# Editing a minibinder against an XRE-family regulator

The target is a transcriptional regulator from [Clostridium] aminophilum with an XRE-family helix-turn-helix domain: MNRELDTIGKRIRACRKDMGYSQETLAAMLYMKKTTICRYEKDEHDIPSSIIVDLAKALQTTPNYLLMGESHEDSWEEEVIRILDWIKDPAMRKLAIRQLQCIADMI

The starting design is a 76-residue minibinder: SGEYLKLVMKMFNFAEFSVGKGHSPEEVVDMIHKDDFKPYSNAELIKILEDVLAATDDPDFRKSLKRMIEILKERQ

In silico complex, binder last:
């Protein structure tokens, strides 16, 4: 289960590669040297929180993802909860739950 | 998967972040020429930046993009 994305540095590297940036480009964007980005990606230095925020913005991700990684909770259950939260009207939430029950009863 | 669209989106993110971080348009053009956009001609880069310009309504970012395009035209 542990993948190559189990550290802050590995997640930074993966996000950088997904954006198509070299270490040199990312470093220049942040007013840093390439070697600083390289060290961050190897987990060789603690990263100041302000730099984590800047990295998240540059890499179109979140500080929470860089710091914590992917949630280990079941994503389908969380998705259902998020959808029900979008439905503000309690009566409409109950109706949505009934629709799910109807689908389950057909199986 | 539009290879050109990915390139425009990469330029959008790069330029928007860099301007927001305080890089001048000249510094952004210098960074473009150094690394991840180096293989592209100034004519290609101008076209990409014009597409980025068309995709934003932010007046300050638009001003910076227009300046970047002007710099690339001067360097041709």
């Amino acid at each position: 289960m542990n993948r190559e994305l189990d550290t802050i540095g590995k997640r930074i590297r993966a996000c950088r590669k997904d954006m198509g940036y070299s270490q040199e480009t990312l470093a220049a964007m942040l007013y840093m040297k390439k070697t600083t980005i390289c060290r961050y990606e190897k987990d060789e230095h603690d990263i100041p929180s302000s730099i984590i925020v800047d990295l998240a913005k540059a890499l179109q991700t979140t500080p929470n993802y860089l710091l914590m990684g992917e949630s280990h909770e079941d994503s389908w259950e969380e998705e259902v909860i998020r959808i029900l939260d979008w439905i503000k009207d309690p009566a409409m939430r109950k109706l949505a739950i009934r629709q799910l029950q109807c689908i389950a009863d057909m199986i | 998967s539009g290879e050109y669209l990915k390139l425009v989106m990469k330029m959008f993110n790069f330029a928007e972040f860099s301007v927001g971080k305080g890089h001048s348009p000249e510094e952004v053009v210098d960074m473009i020429h150094k690394d991840d956009f180096k293989p592209y001609s100034n004519a290609e880069l101008i076209k990409i930046l014009e597409d980025v310009l068309a995709a934003t309504d932010d007046p300050d970012f638009r001003k910076s993009l227009k300046r970047m395009i002007e710099i690339l035209k001067e360097r041709q």

The site spans target residues Met19 to Tyr31, a stretch of helix and loop, and a neighbouring patch from Asp54 to Gln60. The binder meets it with its first helix, its second helix and the loops that follow them. Every structure and binding effect here is computed, not measured.

## Asn13Leu and Asp36Lys

Problem: What happens when two polar interface residues become leucine and lysine?

Solution: Binding is predicted to weaken greatly. Binder Asn13 hydrogen-bonds to target Tyr21, Gln60 and the Ala58 backbone, whereas leucine only rests against Gln60 and Trp86. Binder Asp36 bonds to target Ser22 and Thr25, whereas lysine just touches Gly20. Losing these polar links probably does the damage. The starting design remains the working design.

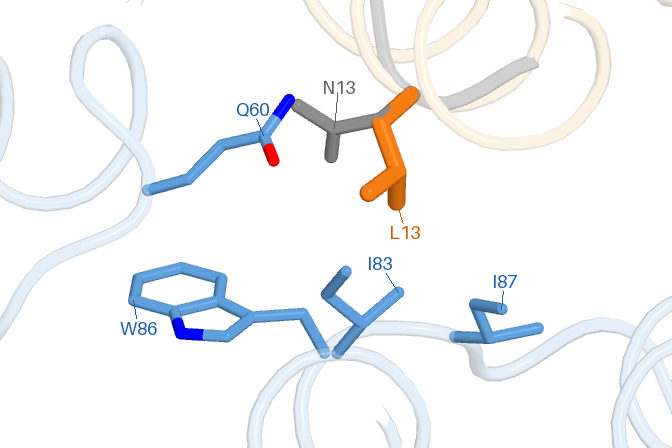
Asn13Leu near target Gln60 and Trp86, with the old binder overlaid on the new pose, the old side chain gray, the new orange and target residues blue. These views use one predicted model apiece and draw its polar contacts as dashes; a bond that most other predictions lack is treated as absent in the text.

## Asn13Ser and His23Met

Problem: How do serine in the first helix and methionine in the following loop fare?

Solution: The pair is predicted to weaken binding severely, and no reliable pose emerges. Serine may be too short to reach Asn13's partners. Methionine lacks the ring nitrogens of binder His23, which bonds to target Tyr31 and the backbone of Ala28 and Met29.

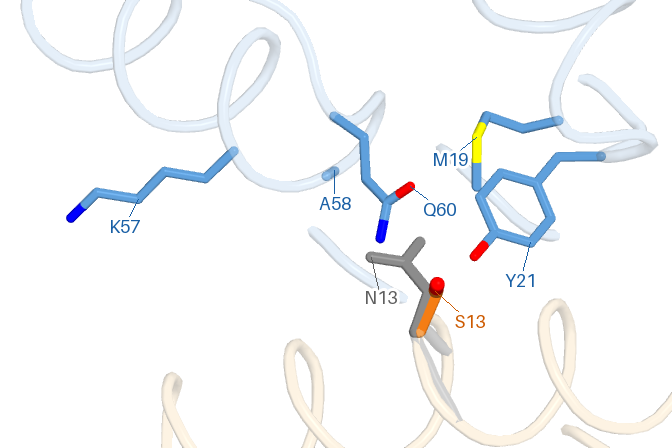
Asn13Ser overlaid on the earlier pose, near target Tyr21, Ala58 and Gln60.

## Lys10Met, Phe17Trp and Met31Lys

Problem: What follows from moving a positive charge and enlarging an aromatic ring?

Solution: Predicted binding is far weaker, with no dependable placement. In the working design, binder Lys10 bonds to the target's Gly20 backbone, Met31 touches target Ala28, and Phe17 nestles among target Met29, Leu30, Asp54, Lys57 and Ala58. Tryptophan may fit that hollow poorly, but any of these edits could be responsible.

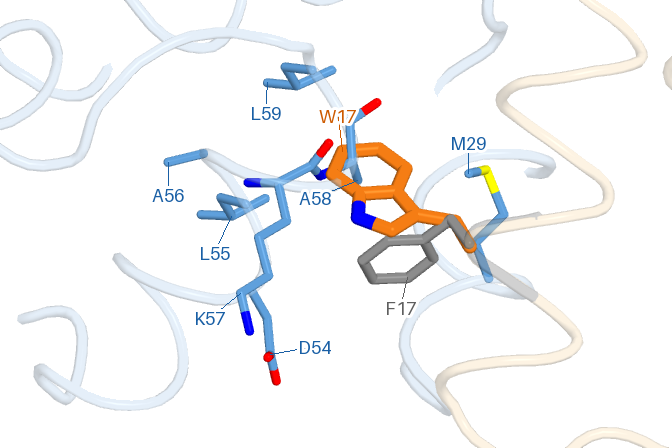
Phe17Trp overlaid on the earlier pose, near target Met29, Asp54, Lys57 and Ala58.

## Glu27Arg and Asp57Ser

Problem: What does replacing two acidic residues outside the main interface do?

Solution: It is predicted to strengthen binding. Binder Arg27 grazes target Ala28 instead of Tyr31, and binder Ser57 brushes target Asp89. Elsewhere, binder Lys21 gains a backbone hydrogen bond to target Tyr31, while Phe17 loses touch with target Asp54. These small shifts do not clearly explain the gain. Both edits enter the working design.

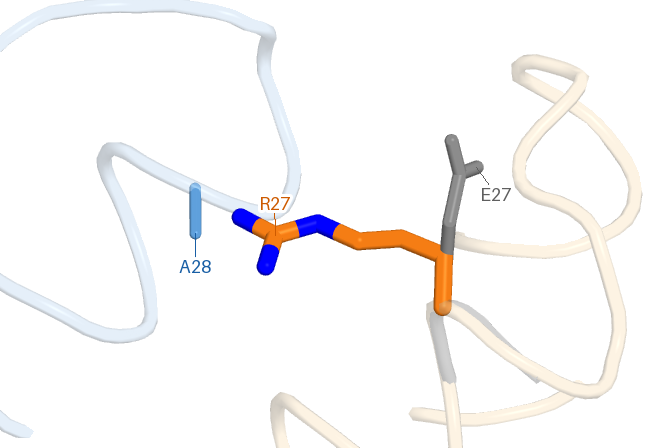
Glu27Arg beside target Ala28, with the old binder overlaid on the new pose.

## Ser1Ala, Asn13Ile, Lys21Ile and Ala55Ile

Problem: How does the binder respond to alanine at its tip and three new isoleucines?

Solution: A steep drop in binding is predicted, and the pose becomes uncertain. Isoleucine can supply neither Asn13's side-chain hydrogen bonds nor binder Lys21's salt bridge to target Asp54. Those are likelier causes than binder positions 1 and 55, which have little or no target contact.

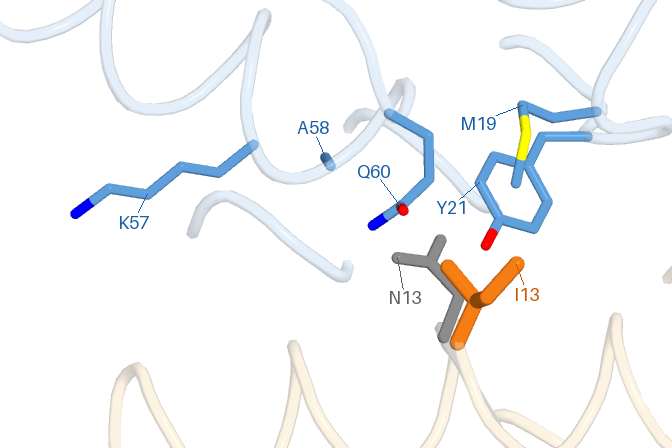
Asn13Ile with target Tyr21, Ala58 and Gln60.

## His23Met and Asp36Ser

Problem: Can methionine and serine stand in for these two loop residues?

Solution: The variant is predicted to weaken binding sharply. Binder Met23 retains only a backbone bond to target Tyr31. Binder Ser36 bonds to the target's Gly20 backbone instead of Ser22 and Thr25, and binder Lys10 loses its hold on Gly20 and Tyr21. New contacts near target Met92 and Gln99 apparently cannot compensate.

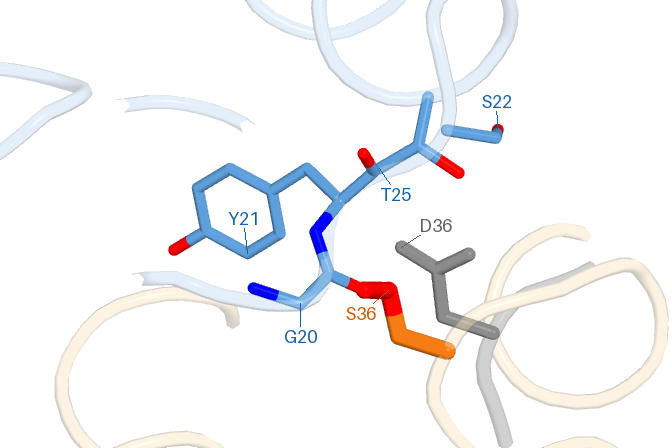
Asp36Ser with target Gly20, Ser22 and Thr25.

## Lys10Thr, Phe14Val, Asp35Ser and Ala55Leu

Problem: What if three interface side chains shrink while an outlying one grows?

Solution: Binding is predicted to weaken greatly. The pose shifts, with binder Thr10 missing target Gly20, Val14 missing target Met29, and Ser35 bonding to target Thr25 but not Ser22. Binder Leu55 finds no steady partner. Even the unedited Asn13 loses its bonds to target Tyr21 and Ala58, suggesting that these contacts depend on one another.

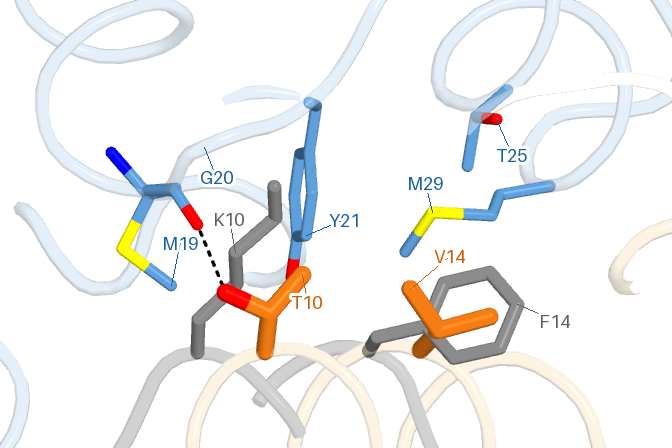
Phe14Val and Lys10Thr with target Gly20, Tyr21, Thr25 and Met29.

## Ala55Ile and Asp58Ala

Problem: What comes of two nonpolar edits around the end of the binder's third helix?

Solution: Weaker binding is predicted. Binder Ala55 only skims target Asp89, and neither new residue makes lasting contact, so the interface offers no clear explanation.

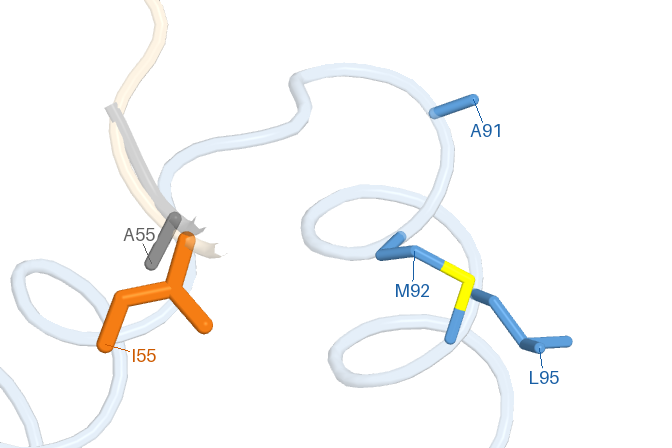
Ala55Ile with target Ala91, Met92 and Leu95.

## Ser1Asp, Phe12Leu, Phe17Ile and Ala54Tyr

Problem: How does the design fare with two phenylalanines made aliphatic, plus a new acid and tyrosine?

Solution: Together they are predicted to weaken binding substantially. Only position 17 touches the target: isoleucine keeps target Met29, Lys57 and Ala58 but loses Leu30. Binder Lys21 and His23 also lose backbone bonds to target Tyr31. Phenylalanine's flat ring may seat this region better than a branched chain.

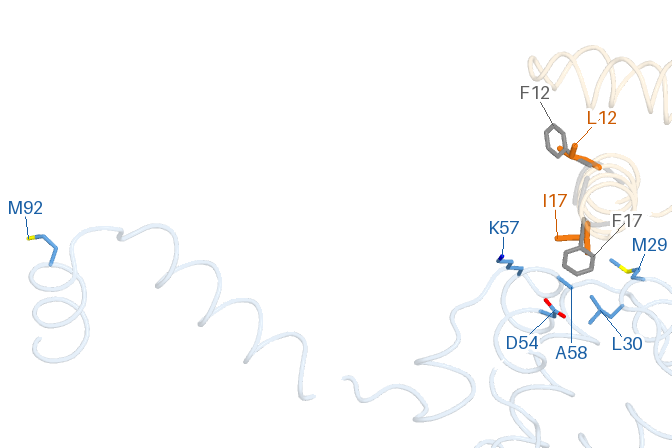
Phe17Ile and Phe12Leu with target Met29, Leu30, Ala58 and Met92.

## Val8Ile, Asn13His, Asp51Glu and Ser57Lys

Problem: What happens with histidine at position 13 and three larger peripheral residues?

Solution: This combination is predicted to weaken binding. Histidine preserves the bonds to target Gln60 and the Ala58 backbone, but both it and binder Phe14 lose their bonds to target Tyr21. The other new residues have no stable target contact. Histidine seems only a partial mimic of asparagine here.

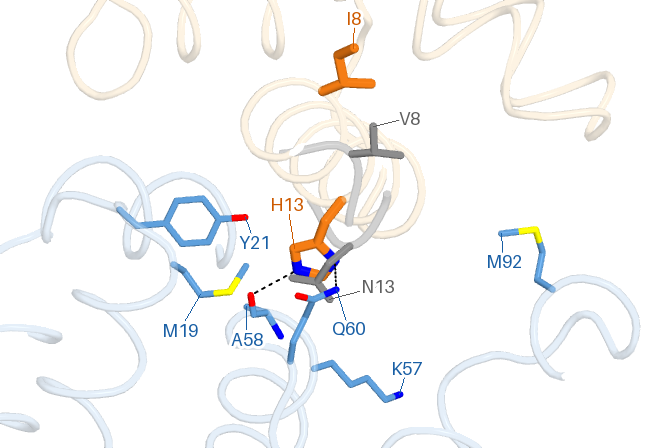
Asn13His and Val8Ile with target Tyr21, Ala58, Gln60 and Met92.

## Gly2Ala, Lys21Val and Thr56Val

Problem: What is the effect of three small hydrophobic replacements?

Solution: Predicted binding weakens. Binder Val21 lies against target Tyr31 and keeps its backbone bond there, but cannot pair with target Asp54. Binder Asn13 also lets go of target Tyr21 and Ala58. With Ala2 and Val56 out of contact, the missing salt bridge is a plausible contributor.

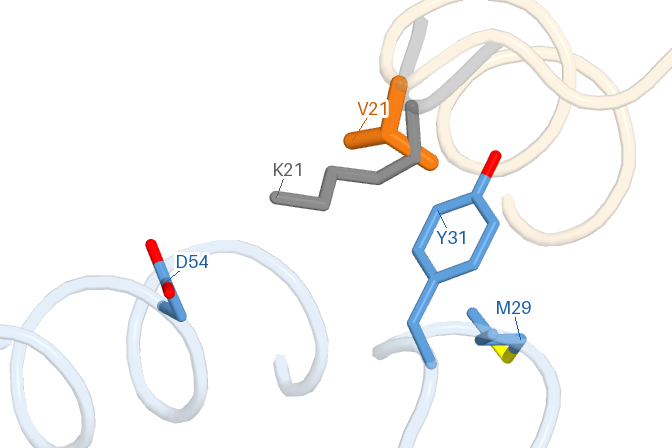
Lys21Val with target Met29, Tyr31 and Asp54.

## Phe14Thr, Ala55Asn and Asp58Ser

Problem: How do three small, uncharged polar residues perform?

Solution: Binding is predicted to stay about the same. Binder Thr14 trades phenylalanine's packing on target Tyr21, Thr25 and Met29 for a side-chain hydrogen bond to Tyr21. Binder Asn55 settles against target Met92 and Leu95, while Ser58 stays clear. Gains and losses may cancel, and the working design is unchanged.

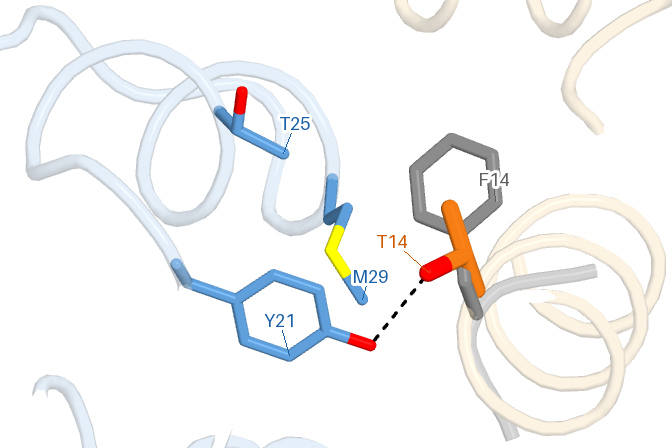
Phe14Thr with target Tyr21, Thr25 and Met29.

## Ser1Leu and Ala55Met

Problem: What do larger hydrophobic side chains do at two outlying positions?

Solution: They are predicted to weaken binding. Neither holds a steady target contact, and binder position 55 no longer grazes target Asp89. That is too little to account for the result.

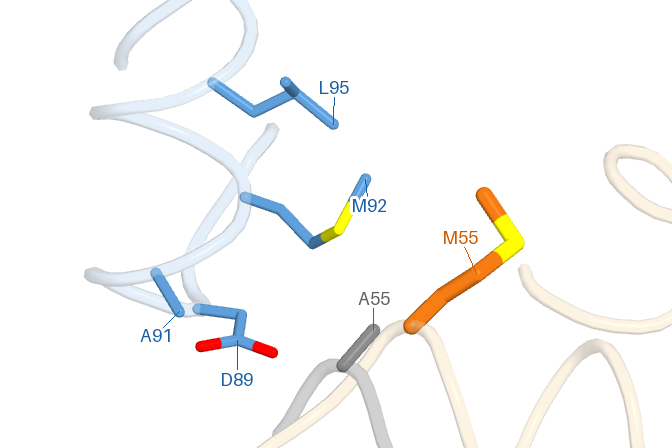
Ala55Met with target Asp89, Met92 and Leu95.

## Arg27Glu, His33Asn, Asp35Leu and Glu44Gln

Problem: What follows from restoring Glu27, adding two amides and putting leucine in a loop?

Solution: Stronger binding is predicted. Binder Leu35 gives up aspartate's bonds to target Ser22 and Thr25 and leans on Glu24 and Thr25. Asp35 lay near the like-charged Glu24 in the starting design, so removing its charge may help, though no variant isolates this. Binder Glu27 brushes target Tyr31, while Asn33 and Gln44 make no steady contact. All four edits carry forward.

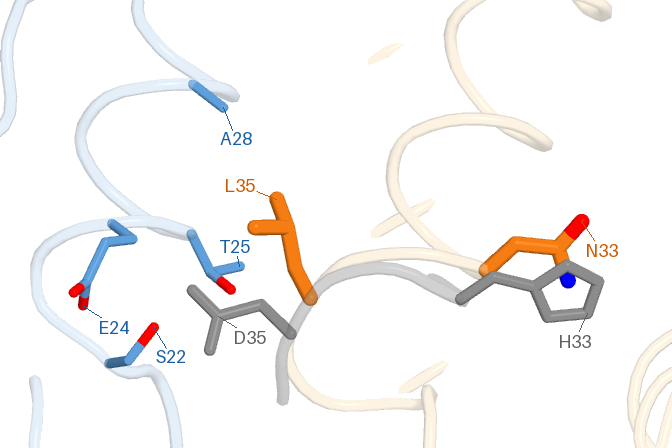
Asp35Leu and His33Asn with target Ser22, Glu24 and Thr25.

## Lys10Ala and Phe12Tyr

Problem: What if the first helix loses a long side chain and gains a hydroxyl?

Solution: The edits are predicted to weaken binding drastically. Binder Ala10 scarcely reaches target Tyr21 and loses the bond to Gly20. Binder Phe12, which touches target Met92 in the working design, loses that contact as tyrosine. Lysine's reach and terminal amine probably matter, since variants with methionine or threonine there also fare poorly.

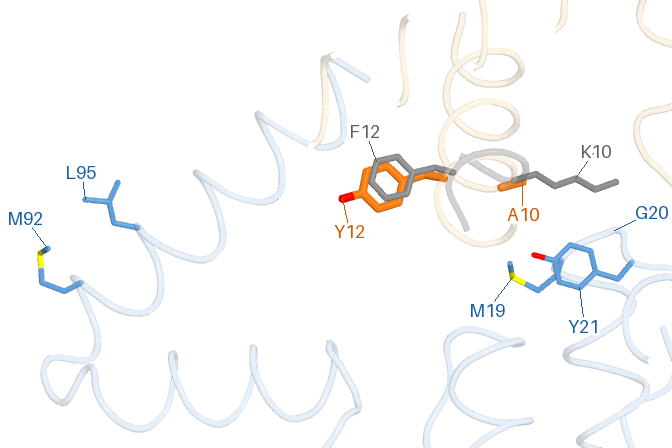
Lys10Ala and Phe12Tyr with target Gly20, Tyr21 and Met92.

## Phe12Glu, Ile32Met and Pro39Ile

Problem: How does an acid at position 12 fare alongside two hydrophobic swaps?

Solution: The variant is predicted to strengthen binding. None of the new residues touches the target steadily, and the first helix loses contact with target Met92 and Gln99. Binder Lys10 gains a backbone bond to target Tyr21, so the benefit may be indirect. This also suggests that losing Met92 was not the main trouble with the previous variant. All three edits join the working design.

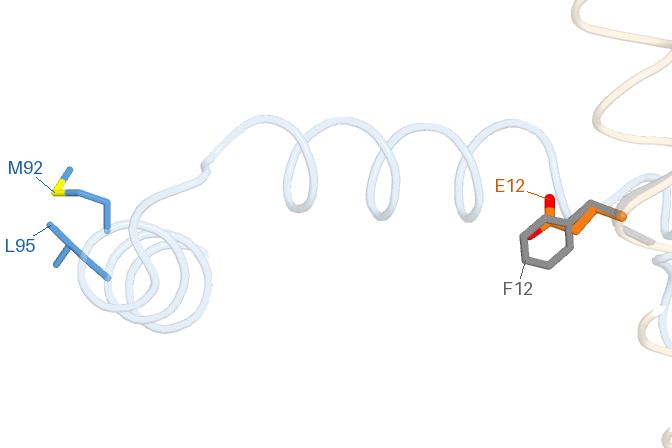
Phe12Glu with target Met92 and Leu95.

## Glu27Leu and Asp36Ala

Problem: What happens when two acidic residues turn nonpolar?

Solution: Predicted binding falls steeply, leaving no trustworthy pose. Binder Glu27 hardly touches target Tyr31, whereas Asp36 bonds to the hydroxyls of target Ser22 and Thr25 and to the Ser22 backbone. Alanine has no carboxylate for that job, making it the likelier cause.

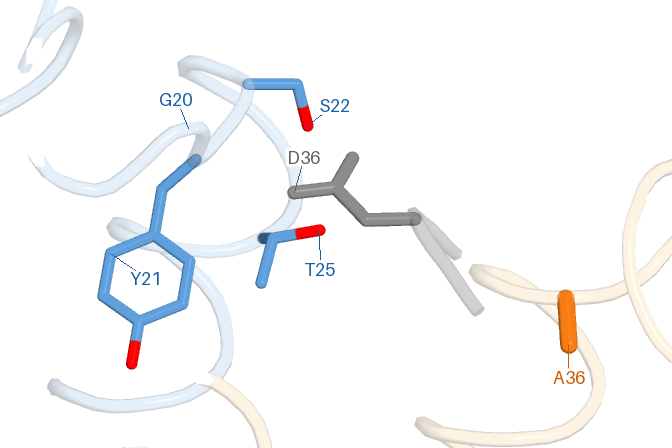
Asp36Ala overlaid on the earlier pose, near target Tyr21, Ser22 and Thr25.

## The final design

The best design overall is the working design that gained Phe12Glu, Ile32Met and Pro39Ile: SGEYLKLVMKMENFAEFSVGKGHSPEEVVDMMNKLDFKIYSNAQLIKILEDVLAATSDPDFRKSLKRMIEILKERQ

It also carries His33Asn, Asp35Leu, Glu44Gln and Asp57Ser. It is predicted to bind far more strongly than the start, with a confidently modelled interface.

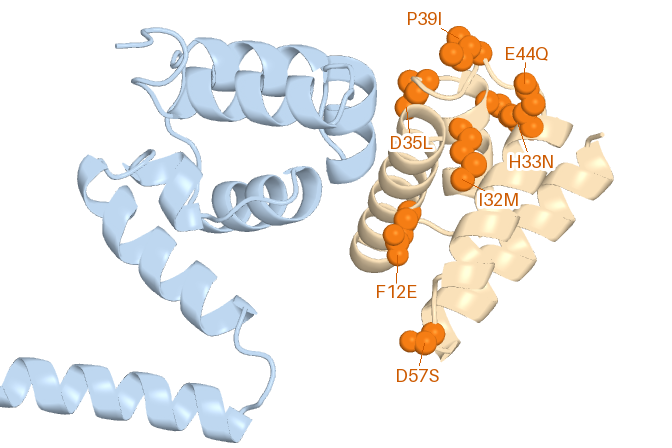
The final complex, with the target pale blue, the binder pale orange and side chains that differ from the start as orange spheres.

## What this target wants

Because edits always came in groups, these preferences are inferences. The predictions favor precise polar contacts around a hydrophobic centre. On the binder's first helix, that means a long, positive Lys10 reaching target Gly20, an Asn13 amide linking target Tyr21, Ala58 and Gln60, and Lys21 pairing with target Asp54. Binder Phe17 fills the hollow by target Met29, Leu30 and Ala58. Position 14 suits phenylalanine against target Tyr21, though threonine appears tolerable.

In the binder's loops, the predictions favor Gly22 and His23 bonding to target Tyr31, and Asp36 holding target Ser22 and Thr25. Position 35 accepts an uncharged leucine near target Glu24 and Thr25.

They disfavor replacing the binder's polar anchors at 10, 13, 21, 23 and 36, resizing Phe17, or placing a large hydrophobic residue at 55.